# Side-chain swaps in an antibody against a DUF3127 protein

The starting design is an antibody Fv modelled against a DUF3127 domain-containing protein from Bacteroidota, where it sits over a helix and the neighbouring strands.

Target sequence: MTITGTIESIEYRNTAGHEKKVVTLAPDGRQRAFVEFRGRRMDDLDAYKENDEIQVAVTLEGKISKNSGIQYNNLVAQGVSSVQ

Starting design: VH: QVQLVQSGAEMKKPGSSVKVSCKASGGNFSRSTIDWVRQAPGQGLEWMGGILIVVDKTKYAEKFQGRLTITADRATNTAYMELSSLRFEDTAIYYCARRDNTVLFPGGYHYWGQGTLVTVSS VL: DIVMTQSPLSLPVTPGEPASISCRSNQSLLDKYESKDLNWYLQRPGQSPQVLIYFISERAPGVPDRFSGSGSGTDFTLKISRVEAEDVGVYYCMQDGLYPDTFGPGTKVDIK

Predicted starting complex, target first:
């Protein structure tokens, strides 16, 4: 699955030693996708910046929170290309 | 097509340094990394480090930290590695390789240099 | 560090017959960093490594369809449906999802 959009922000997060960068992609003025870059891919992302238009290949990672039972989906980056 | 061409073989003494070049030609170079991988005689492959050339960001394997310097010259599309304080166990073939993280090529070393033999002997 | 292992380390084959090579990681590549960063390379005698398979199962451009990759988590397999003489060499698996990049020890494929 691929998502094409403009980078609005890139945020570093570290949850219990699980480091990631979360990219907020804007395909249009209404929608947002929150894409996690993990592991070595966090450094690959440094070739891109806010306002770049990119295409990202993602995989879906569905989880159920152990504490709350809430179901949620993560979008995990597998590859990134500039649109131009 | 992308091609990586490395500098020639080197004979070195213990305690000296070696600098190996890797010139890229063809293709889009700008958002890939150039990684360095070595292979001791009769042994497997060992990652040493790499550089994301567009932003000059380097990463090194812990065992080489302090001895290995990776640089690049964007004007000539050339990456370099310099390994200092050479030891007999540094005798190996040193490869450069281009890692892509694109939608089409999400990881892996799709292009390799021909290798540079570095021999450390007294 | 992610430790990669391979089995067998030596694999004599007869041309025209299938071959299978196993690669294992000491940590789940999916659970640890939740990516499919498992690759296969062939190093023919006297040559540089060349990519065969990336992203677990994707054949690199120009790689014949007799090569296939599969697996998940900790267990990965490279298959050659019908071995040809040009397939001799050392096959390495590698992960590049988490620093440092790590390779398996290699599987030497020879013609009997």
């Amino acid at each position: 699955m691929t998502i094409t959009g403009t980078i609005e922000s890139i945020e570093y997060r570290n949850t219990a030693g699980h480091e990631k960068k979360v990219v907020t992609l804007a395909p249009d003025g209404r929608q947002r996708a929150f894409v996690e870059f993990r592991g070595r891919r966090m450094d690959d992302l440094d070739a891109y910046k806010e306002n770049d238009e990119i295409q990202v290949a993602v995989t879906l990672e569905g989880k159920i929170s152990k504490n709350s039972g809430i179901q949620y989906n993560n979008l995990v980056a597998q590859g990134v290309s500039s649109v131009q | 097509q992308v091609q990586l061409v490395q500098s020639g073989a080197e004979m070195k003494k213990p305690g000296s340094s070696v600098k190996v070049s890797c010139k890229a030609s063809g293709g889009n170079f700008s958002r890939s990394t150039i990684d360095w991988v070595r292979q001791a005689p009769g042994q497997g492959l060992e990652w040493m480090g790499g550089i994301l050339i567009v932003v000059d960001k380097t990463k090194y394997a812990e065992k080489f930290q302090g001895r290995l310097t990776i640089t690049a010259d964007r004007a000539t599309n050339t990456a370099y590695m310099e390994l200092s304080s050479l030891r007999f166990e540094d005798t190996a073939i040193y490869y450069c390789a281009r890692r892509d993280n694109t939608v089409l090529f999400p990881g892996g070393y799709h292009y390799w240099g021909q290798g540079t033999l570095v021999t450390v002997s007294s | 560090d992610i430790v990669m292992t391979q089995s067998p380390l030596s694999l004599p084959v007869t041309p025209g017959e299938p071959a299978s090579i196993s690669c294992r990681s000491n940590q789940s590549l999916l659970d640890k960093y939740e990516s499919k960063d498992l690759n296969w390379y062939l190093q023919r005698p006297g040559q540089s490594p060349q990519v065969l398979i990336y992203f677990i199962s994707e054949r690199a451009p120009g790689v014949p369809d007799r090569f296939s990759g599969s697996g998940s988590g900790t267990d990965f397999t490279l298959k050659i449906s019908r071995v040809e003489a040009e397939d001799v060499g050392v096959y390495y698996c590698m992960q590049d999802g988490l620093y440092p990049d790590t390779f398996g020890p290699g599987t030497k494929v020879d013609i009997k």

Binder residues carry H: for the heavy chain or L: for the light chain, and target residues have no prefix. Numbering runs sequentially along each chain and follows no antibody scheme.

On the helix, Arg40 forms salt bridges with H:Asp35 and L:Asp101, and Arg41 with L:Asp37. Further along, Asp43 and Asp46 pair with H:Lys57, and Asp44 with H:Arg99. H:Val103 and L:Phe55 rest on the strands. All structures and outcomes here come from a model that predicts structure, and none is a measurement. Each variant is built on the running best, initially the starting design, and compared with it. Its swaps are kept only if it comes out ahead.

1. Q: What does H:L52F/H:N101D, in CDR-H2 and CDR-H3, do? A: Predicted binding is far weaker. Beforehand, H:Leu52 lies against Asp46 and Ala47, while H:Asn101 hydrogen-bonds to Asp44 and, backbone to backbone, to Val80. The variant cannot be placed reliably, so its contacts are unknown. A new carboxylate beside Asp44 may be repelled, and the phenyl ring may crowd the helix.

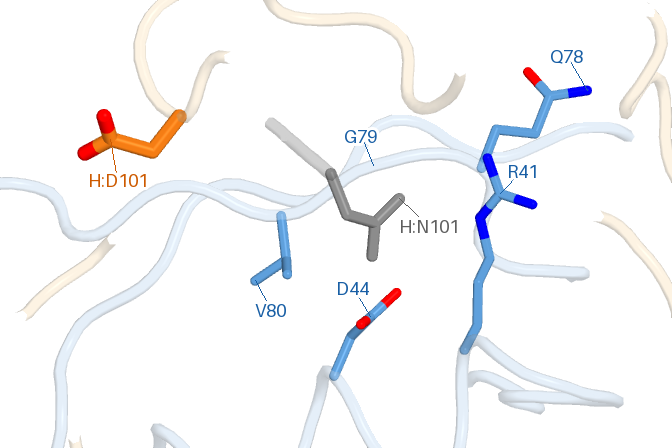
H:N101D laid onto the earlier pose near Arg41, Asp44 and Val80, with the old side chain gray, the new one orange and target residues blue. Each close-up shows one of several predicted models, with close polar atoms joined by dashes; the text follows the consensus of the predictions, so the two can differ.

2. Q: How does H:R99K/L:K36I, in CDR-H3 and CDR-L1, fare? A: It is expected to hurt. H:Arg99 rests against Arg40 despite their like charges and pairs with Asp44. Lysine keeps only the unfavorable closeness to Arg40, perhaps because it lacks arginine's flat, stackable guanidinium group. L:Ile36 gives up a faint contact with Gln78.

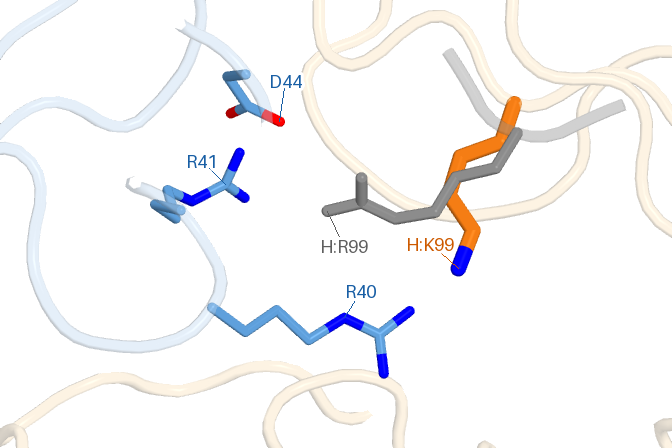
H:R99K with Arg40, Arg41 and Asp44.

3. Q: What follows from L:D31E/L:E34N, both in CDR-L1? A: Predicted affinity rises sharply, and this becomes the running best. L:Glu34 forms salt bridges with Arg38 and Lys63 but also presses against the acidic Glu61. Neutral L:Asn34 sits against Glu61 and Val76 and makes a backbone hydrogen bond with Gln78. L:Glu31 just grazes Glu61, where aspartate has no lasting contact. Relief of repulsion at L:34 is a plausible cause, though neither swap is tested alone.

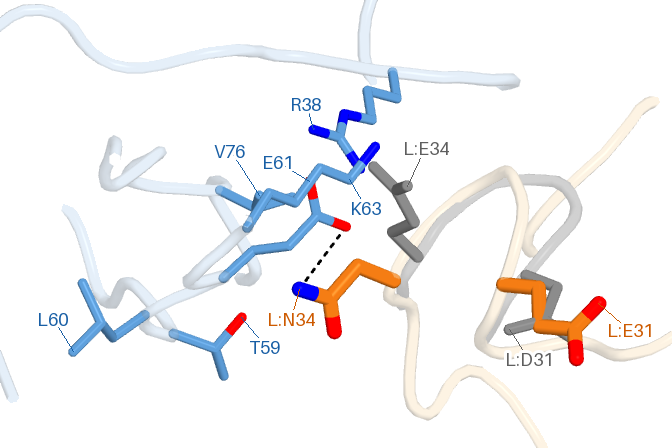
L:E34N and L:D31E with Arg38, Glu61, Lys63 and Val76.

4. Q: What is the effect of L:E31W/L:D37T, in the same loop? A: The pair is predicted to impair binding. L:Trp31 only brushes Arg38 and Glu61, adding little for its size. L:Thr37 hardly reaches Arg41 and has no charge to replace the salt bridge of L:Asp37, which may account for the decline.

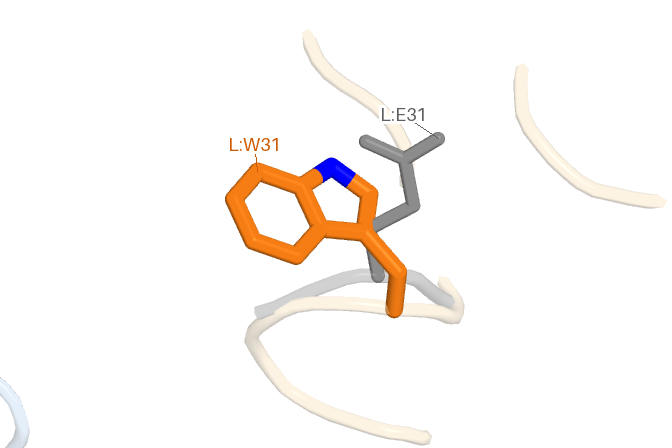
L:E31W, with no target residue close enough to draw.

5. Q: How does H:L52Y/L:Y99L, in CDR-H2 and CDR-L3, compare? A: It comes out far behind in the prediction. H:Tyr52 trades leucine's contacts with Asp46 and Ala47 for Asp43 and Asp44, and hydrogen-bonds to Arg40 and Asp44. L:Leu99 still touches Arg40 and Asp43 but lacks tyrosine's hydrogen bond to Asp43. The new polar contacts apparently do not make up for the altered fit along the helix.

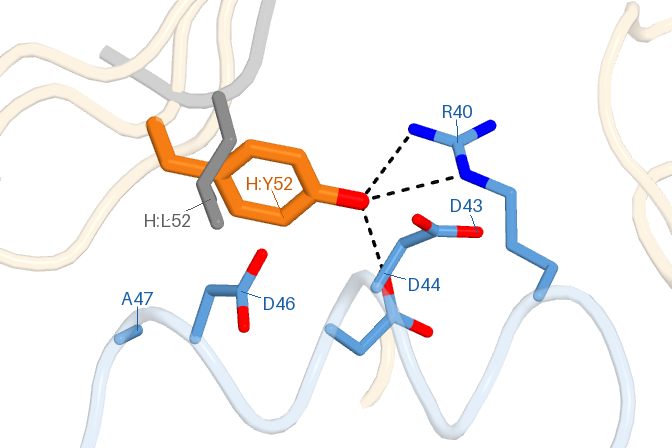
H:L52Y with Arg40, Asp43, Asp44, Asp46 and Ala47.

6. Q: What happens with H:R31W/L:G97E, in CDR-H1 and CDR-L3? A: Predicted affinity falls steeply. H:Trp31 covers Ala47 and Tyr48 as arginine does, but loses the hydrogen bonds to Ser82 and the Ala47 backbone. L:Glu97 keeps glycine's backbone bond with Arg40 and adds another hydrogen bond, while H:Asp35 loses its salt bridge to that residue. Packing alone may be too little at H:31.

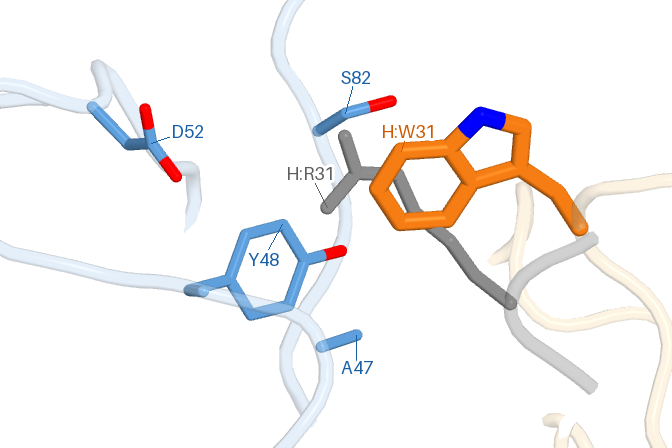
H:R31W with Ala47, Tyr48, Asp52 and Ser82.

7. Q: What does H:D35N/H:R99Q, which turns two charged groups into amides, do? A: Predicted binding is weaker. H:Asn35, in CDR-H1, scarcely meets Arg40, and H:Gln99 hydrogen-bonds to Arg40 without pairing with Asp44. The like-charge contacts of H:Arg99 are gone, but so are two salt bridges, which seems a poor trade.

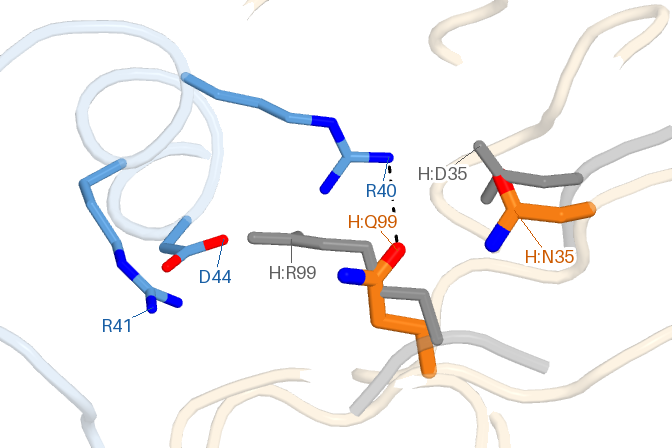
H:R99Q and H:D35N with Arg40, Arg41 and Asp44.

8. Q: How does the conservative pair H:L52I/L:D37E fare? A: It is expected to hurt. H:Ile52 contacts Asp43 in place of Asp46 and Ala47, and H:Arg31 no longer lies against Ala47 and Tyr48. The longer L:Glu37 retains the salt bridge to Arg41. Isoleucine branches closer to the backbone than leucine, which may shift how the heavy chain meets the helix.

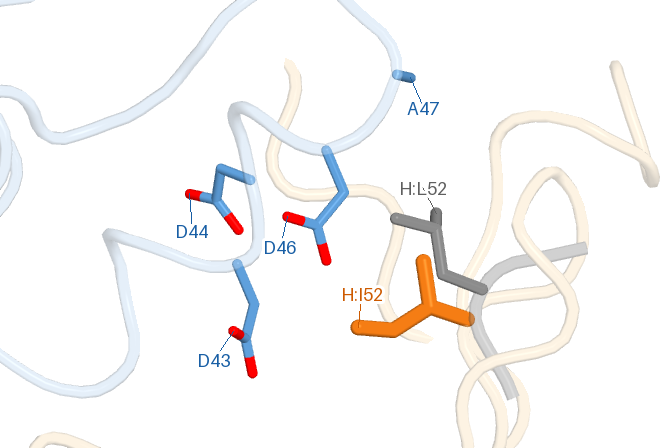
H:L52I with Asp43, Asp44, Asp46 and Ala47.

9. Q: What comes of H:L52I/L:K36L? A: Predicted affinity falls. H:Ile52 again moves from Asp46 and Ala47 to Asp43, while L:Leu36 makes fuller contact with Gln78 than lysine does. The same shift with two different partners casts suspicion on the isoleucine, without isolating it.

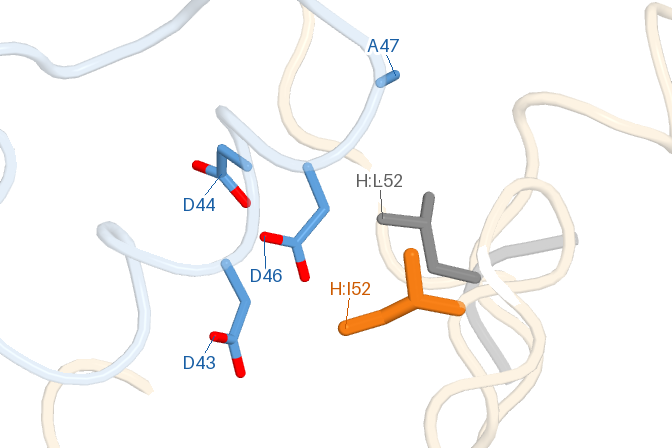
H:L52I in this variant, beside Asp43, Asp44, Asp46 and Ala47.

10. Q: What is the effect of H:P106E/L:D101H, in the two CDR3 loops? A: It is predicted to impair binding severely. H:Pro106 makes a backbone hydrogen bond with Arg41, whereas H:Glu106 finds no stable partner. L:His101 touches Arg40 without aspartate's salt bridge. Proline's rigid ring may hold CDR-H3 in shape, so both loop geometry and charge pairing could suffer.

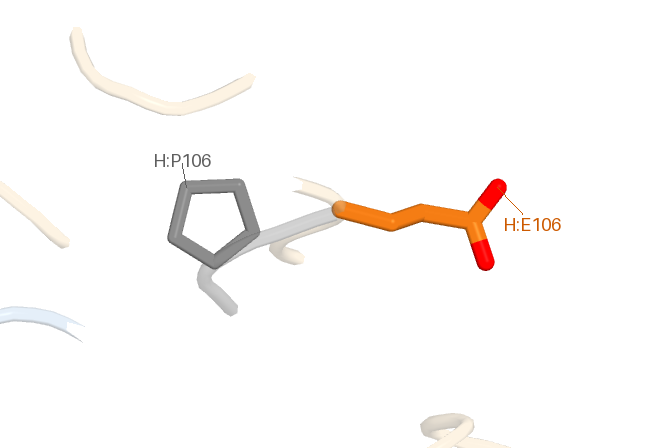
H:P106E, with the old binder laid onto the new pose and no target residue close enough to draw.

11. Q: How does H:R99S/L:S35G compare? A: Predicted binding is much weaker. No dependable arrangement of the complex emerges, so only the old contacts offer clues. Serine is probably too short to replace H:Arg99 against Arg40 and Asp44. L:Ser35 only skims Arg41 and Gln78, although glycine there could loosen CDR-L1.

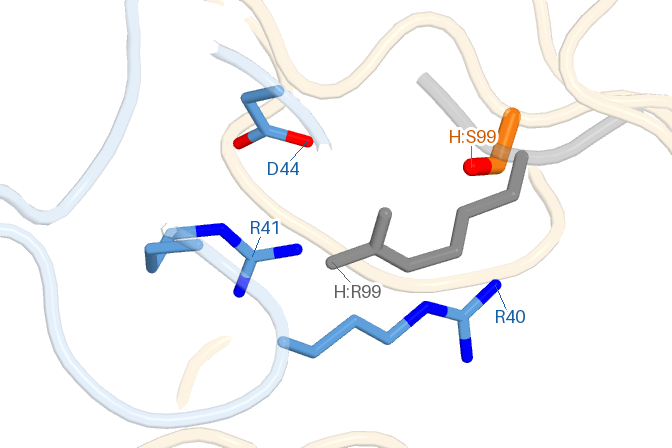
H:R99S with Arg40, Arg41 and Asp44.

12. Q: What happens with H:T33L/L:Y99L, in CDR-H1 and CDR-L3? A: The variant comes out far behind in the prediction. Both swaps remove a hydroxyl group. H:Leu33 loses threonine's hydrogen bond to Arg40 and only grazes it and Asp44. L:Leu99 keeps Arg40 but leaves Asp43, as does H:Lys57. Two nonpolar side chains may be a poor match for this highly charged patch.

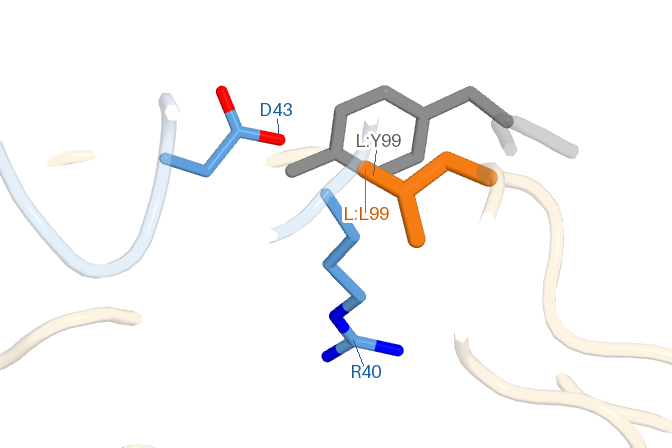
L:Y99L with Arg40 and Asp43.

13. Q: What does H:N101R/H:P106L, both in CDR-H3, do? A: Predicted affinity drops a long way. In the running best, H:Asn101 hydrogen-bonds to Arg41, Asp44 and the Val80 backbone. H:Arg101 exchanges these for a salt bridge with Asp44 and brings positive charge near Arg40 and Arg41. H:Leu106 loses the backbone bond with Arg41. Since aspartate also features in a losing variant, this spot between opposite charges may suit a small neutral amide.

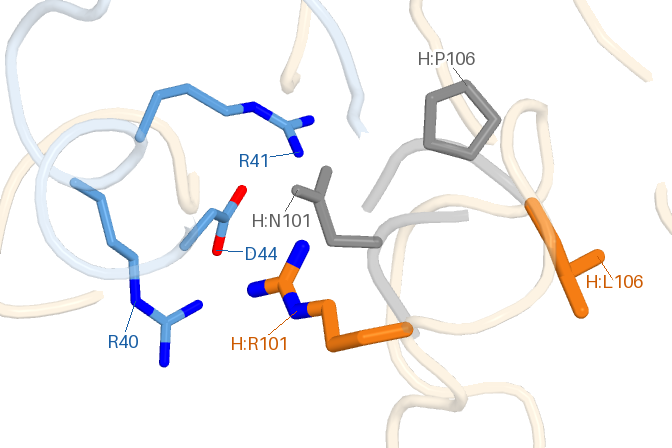
H:N101R and H:P106L near Arg40, Arg41 and Asp44, with the old binder laid onto the new pose.

14. Q: How does H:R31D/L:L98I fare? A: It is expected to hurt badly. H:Asp31 holds none of arginine's contacts with Ala47, Tyr48 and Ser82. In CDR-L3, L:Ile98 stays at the fringe of Arg40, much like leucine. Along with the tryptophan variant, this suggests that H:31 benefits from both long reach and several hydrogen-bond donors.

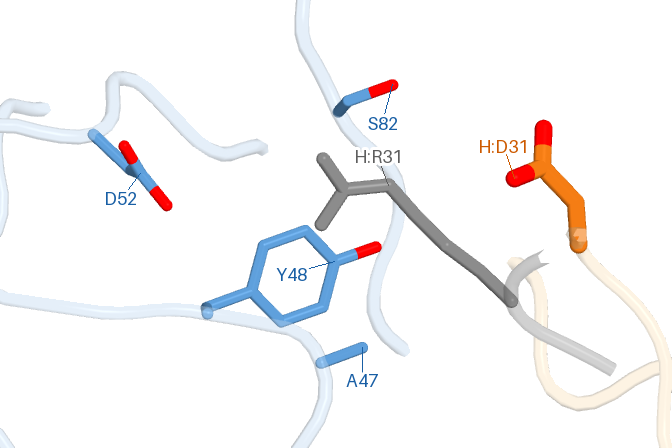
H:R31D with Ala47, Tyr48, Asp52 and Ser82.

15. Q: What follows from H:R99G/L:K32R? A: Predicted binding is far weaker. The variant's position on the target is too uncertain to assign contacts. Glycine removes the side chain that meets Arg40 and Asp44, while the CDR-L1 swap conserves the charge of L:Lys32, which leans on His18. Every variant replacing H:Arg99 trails, making glycine the likelier cause.

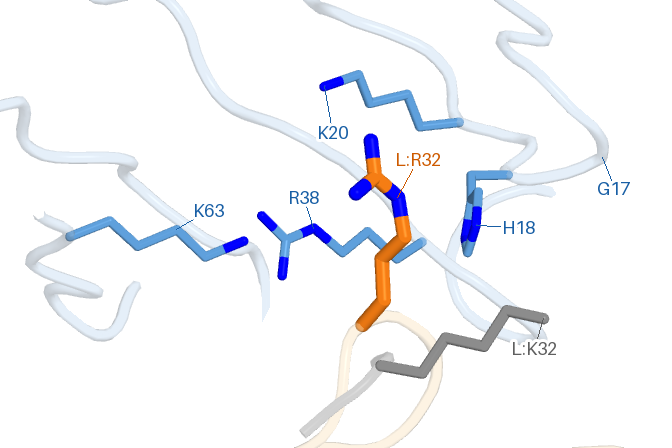
L:K32R with Gly17, His18, Lys20, Arg38 and Lys63.

16. Q: What is the effect of H:V103L/L:D37N? A: The pair is predicted to impair binding greatly. H:Val103, in CDR-H3, nestles among Gln55, Val56, Ala57 and Val80 and makes a backbone hydrogen bond with Ser81. Leucine merely brushes Ser81, suggesting a site with little room to spare. L:Asn37 hydrogen-bonds to Arg41 and the Gln78 backbone but gives up the salt bridge.

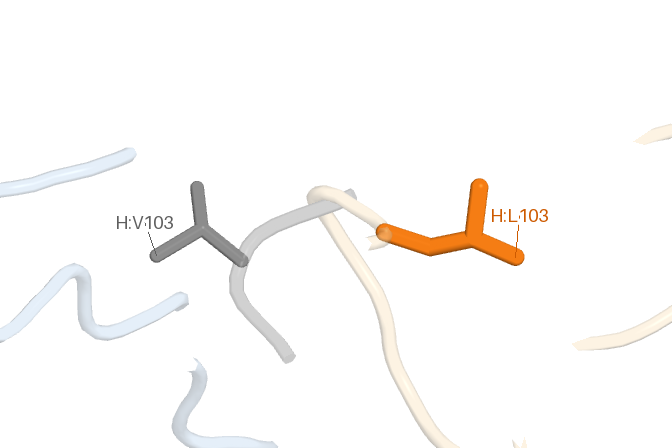
H:V103L, with the old binder laid onto the new pose and no target residue near enough to show.

17. Q: How does L:L98V/L:Y99R, both in CDR-L3, compare? A: It is expected to help and becomes the running best. L:Val98, like leucine, hardly contacts Arg40. L:Arg99 stays against Arg40 but loses tyrosine's contacts with Asp43. Elsewhere, H:Leu52 gains contact with Asp44, H:Lys57 settles against Asp46 and H:Asn101 hydrogen-bonds to Arg40, while H:Thr33 and H:Asp35 lose their bonds to Arg40. The swapped residues' own contacts do not explain the gain.

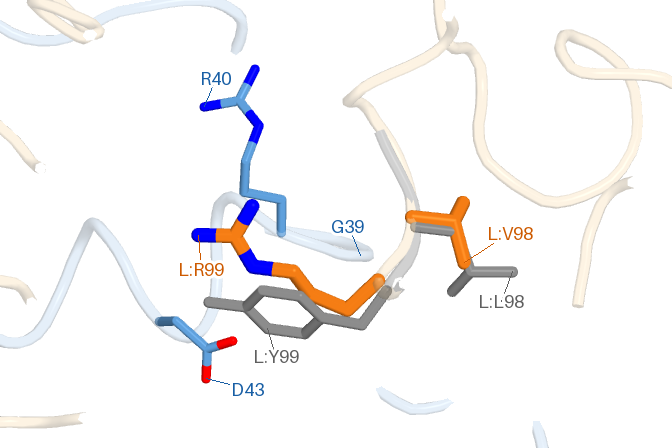
L:Y99R and L:L98V with Gly39, Arg40 and Asp43.

The best design overall is variant 17, carrying L:D31E/L:E34N/L:L98V/L:Y99R. Its predicted binding is far stronger than that of the starting design, and its interface is modelled with confidence.

Final design: VH: QVQLVQSGAEMKKPGSSVKVSCKASGGNFSRSTIDWVRQAPGQGLEWMGGILIVVDKTKYAEKFQGRLTITADRATNTAYMELSSLRFEDTAIYYCARRDNTVLFPGGYHYWGQGTLVTVSS VL: DIVMTQSPLSLPVTPGEPASISCRSNQSLLEKYNSKDLNWYLQRPGQSPQVLIYFISERAPGVPDRFSGSGSGTDFTLKISRVEAEDVGVYYCMQDGVRPDTFGPGTKVDIK

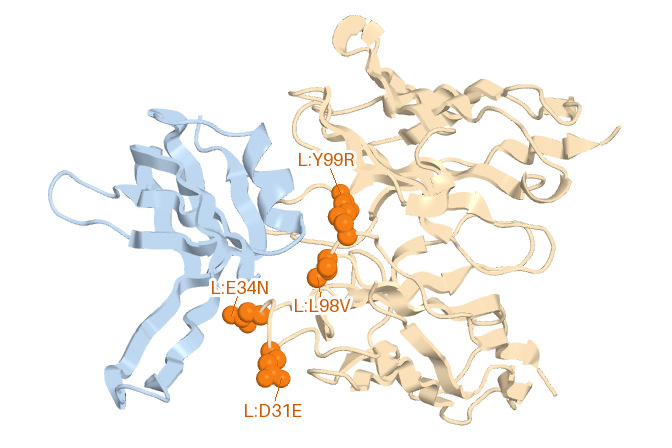
The final complex, with the target pale blue, the binder pale orange and side chains that differ from the start as orange spheres.

What does this target want from a binder? Because all swaps come in pairs, advice on single positions is inferred. Around Arg40 and Arg41, the predictions favor acidic partners, L:Asp37 and L:Asp96 in the final design, with backbone hydrogen bonds from L:Gly97 and H:Pro106. They also favor arginine at H:99 and L:99 against Arg40, and neutral asparagine at H:101 beside Asp44. Lysines at H:57 and H:59 meet the helix's acidic side, with leucine at H:52 against Asp46 and Ala47 and arginine at H:31 reaching Tyr48 and Ser82. On the strands, the preference is for compact valine at H:103 and an uncharged amide at L:34, near Glu61.

The predictions argue against aromatic or beta-branched residues at H:52, a charge at H:101, a larger side chain at H:103, leucine at L:99, and replacing H:Arg31, H:Arg99 or H:Pro106. Variants that neutralize the aspartates facing Arg40 and Arg41 also trail. Even conservative swaps deserve caution at these sites, where the predictions appear to favor a particular length and shape as well as a suitable charge.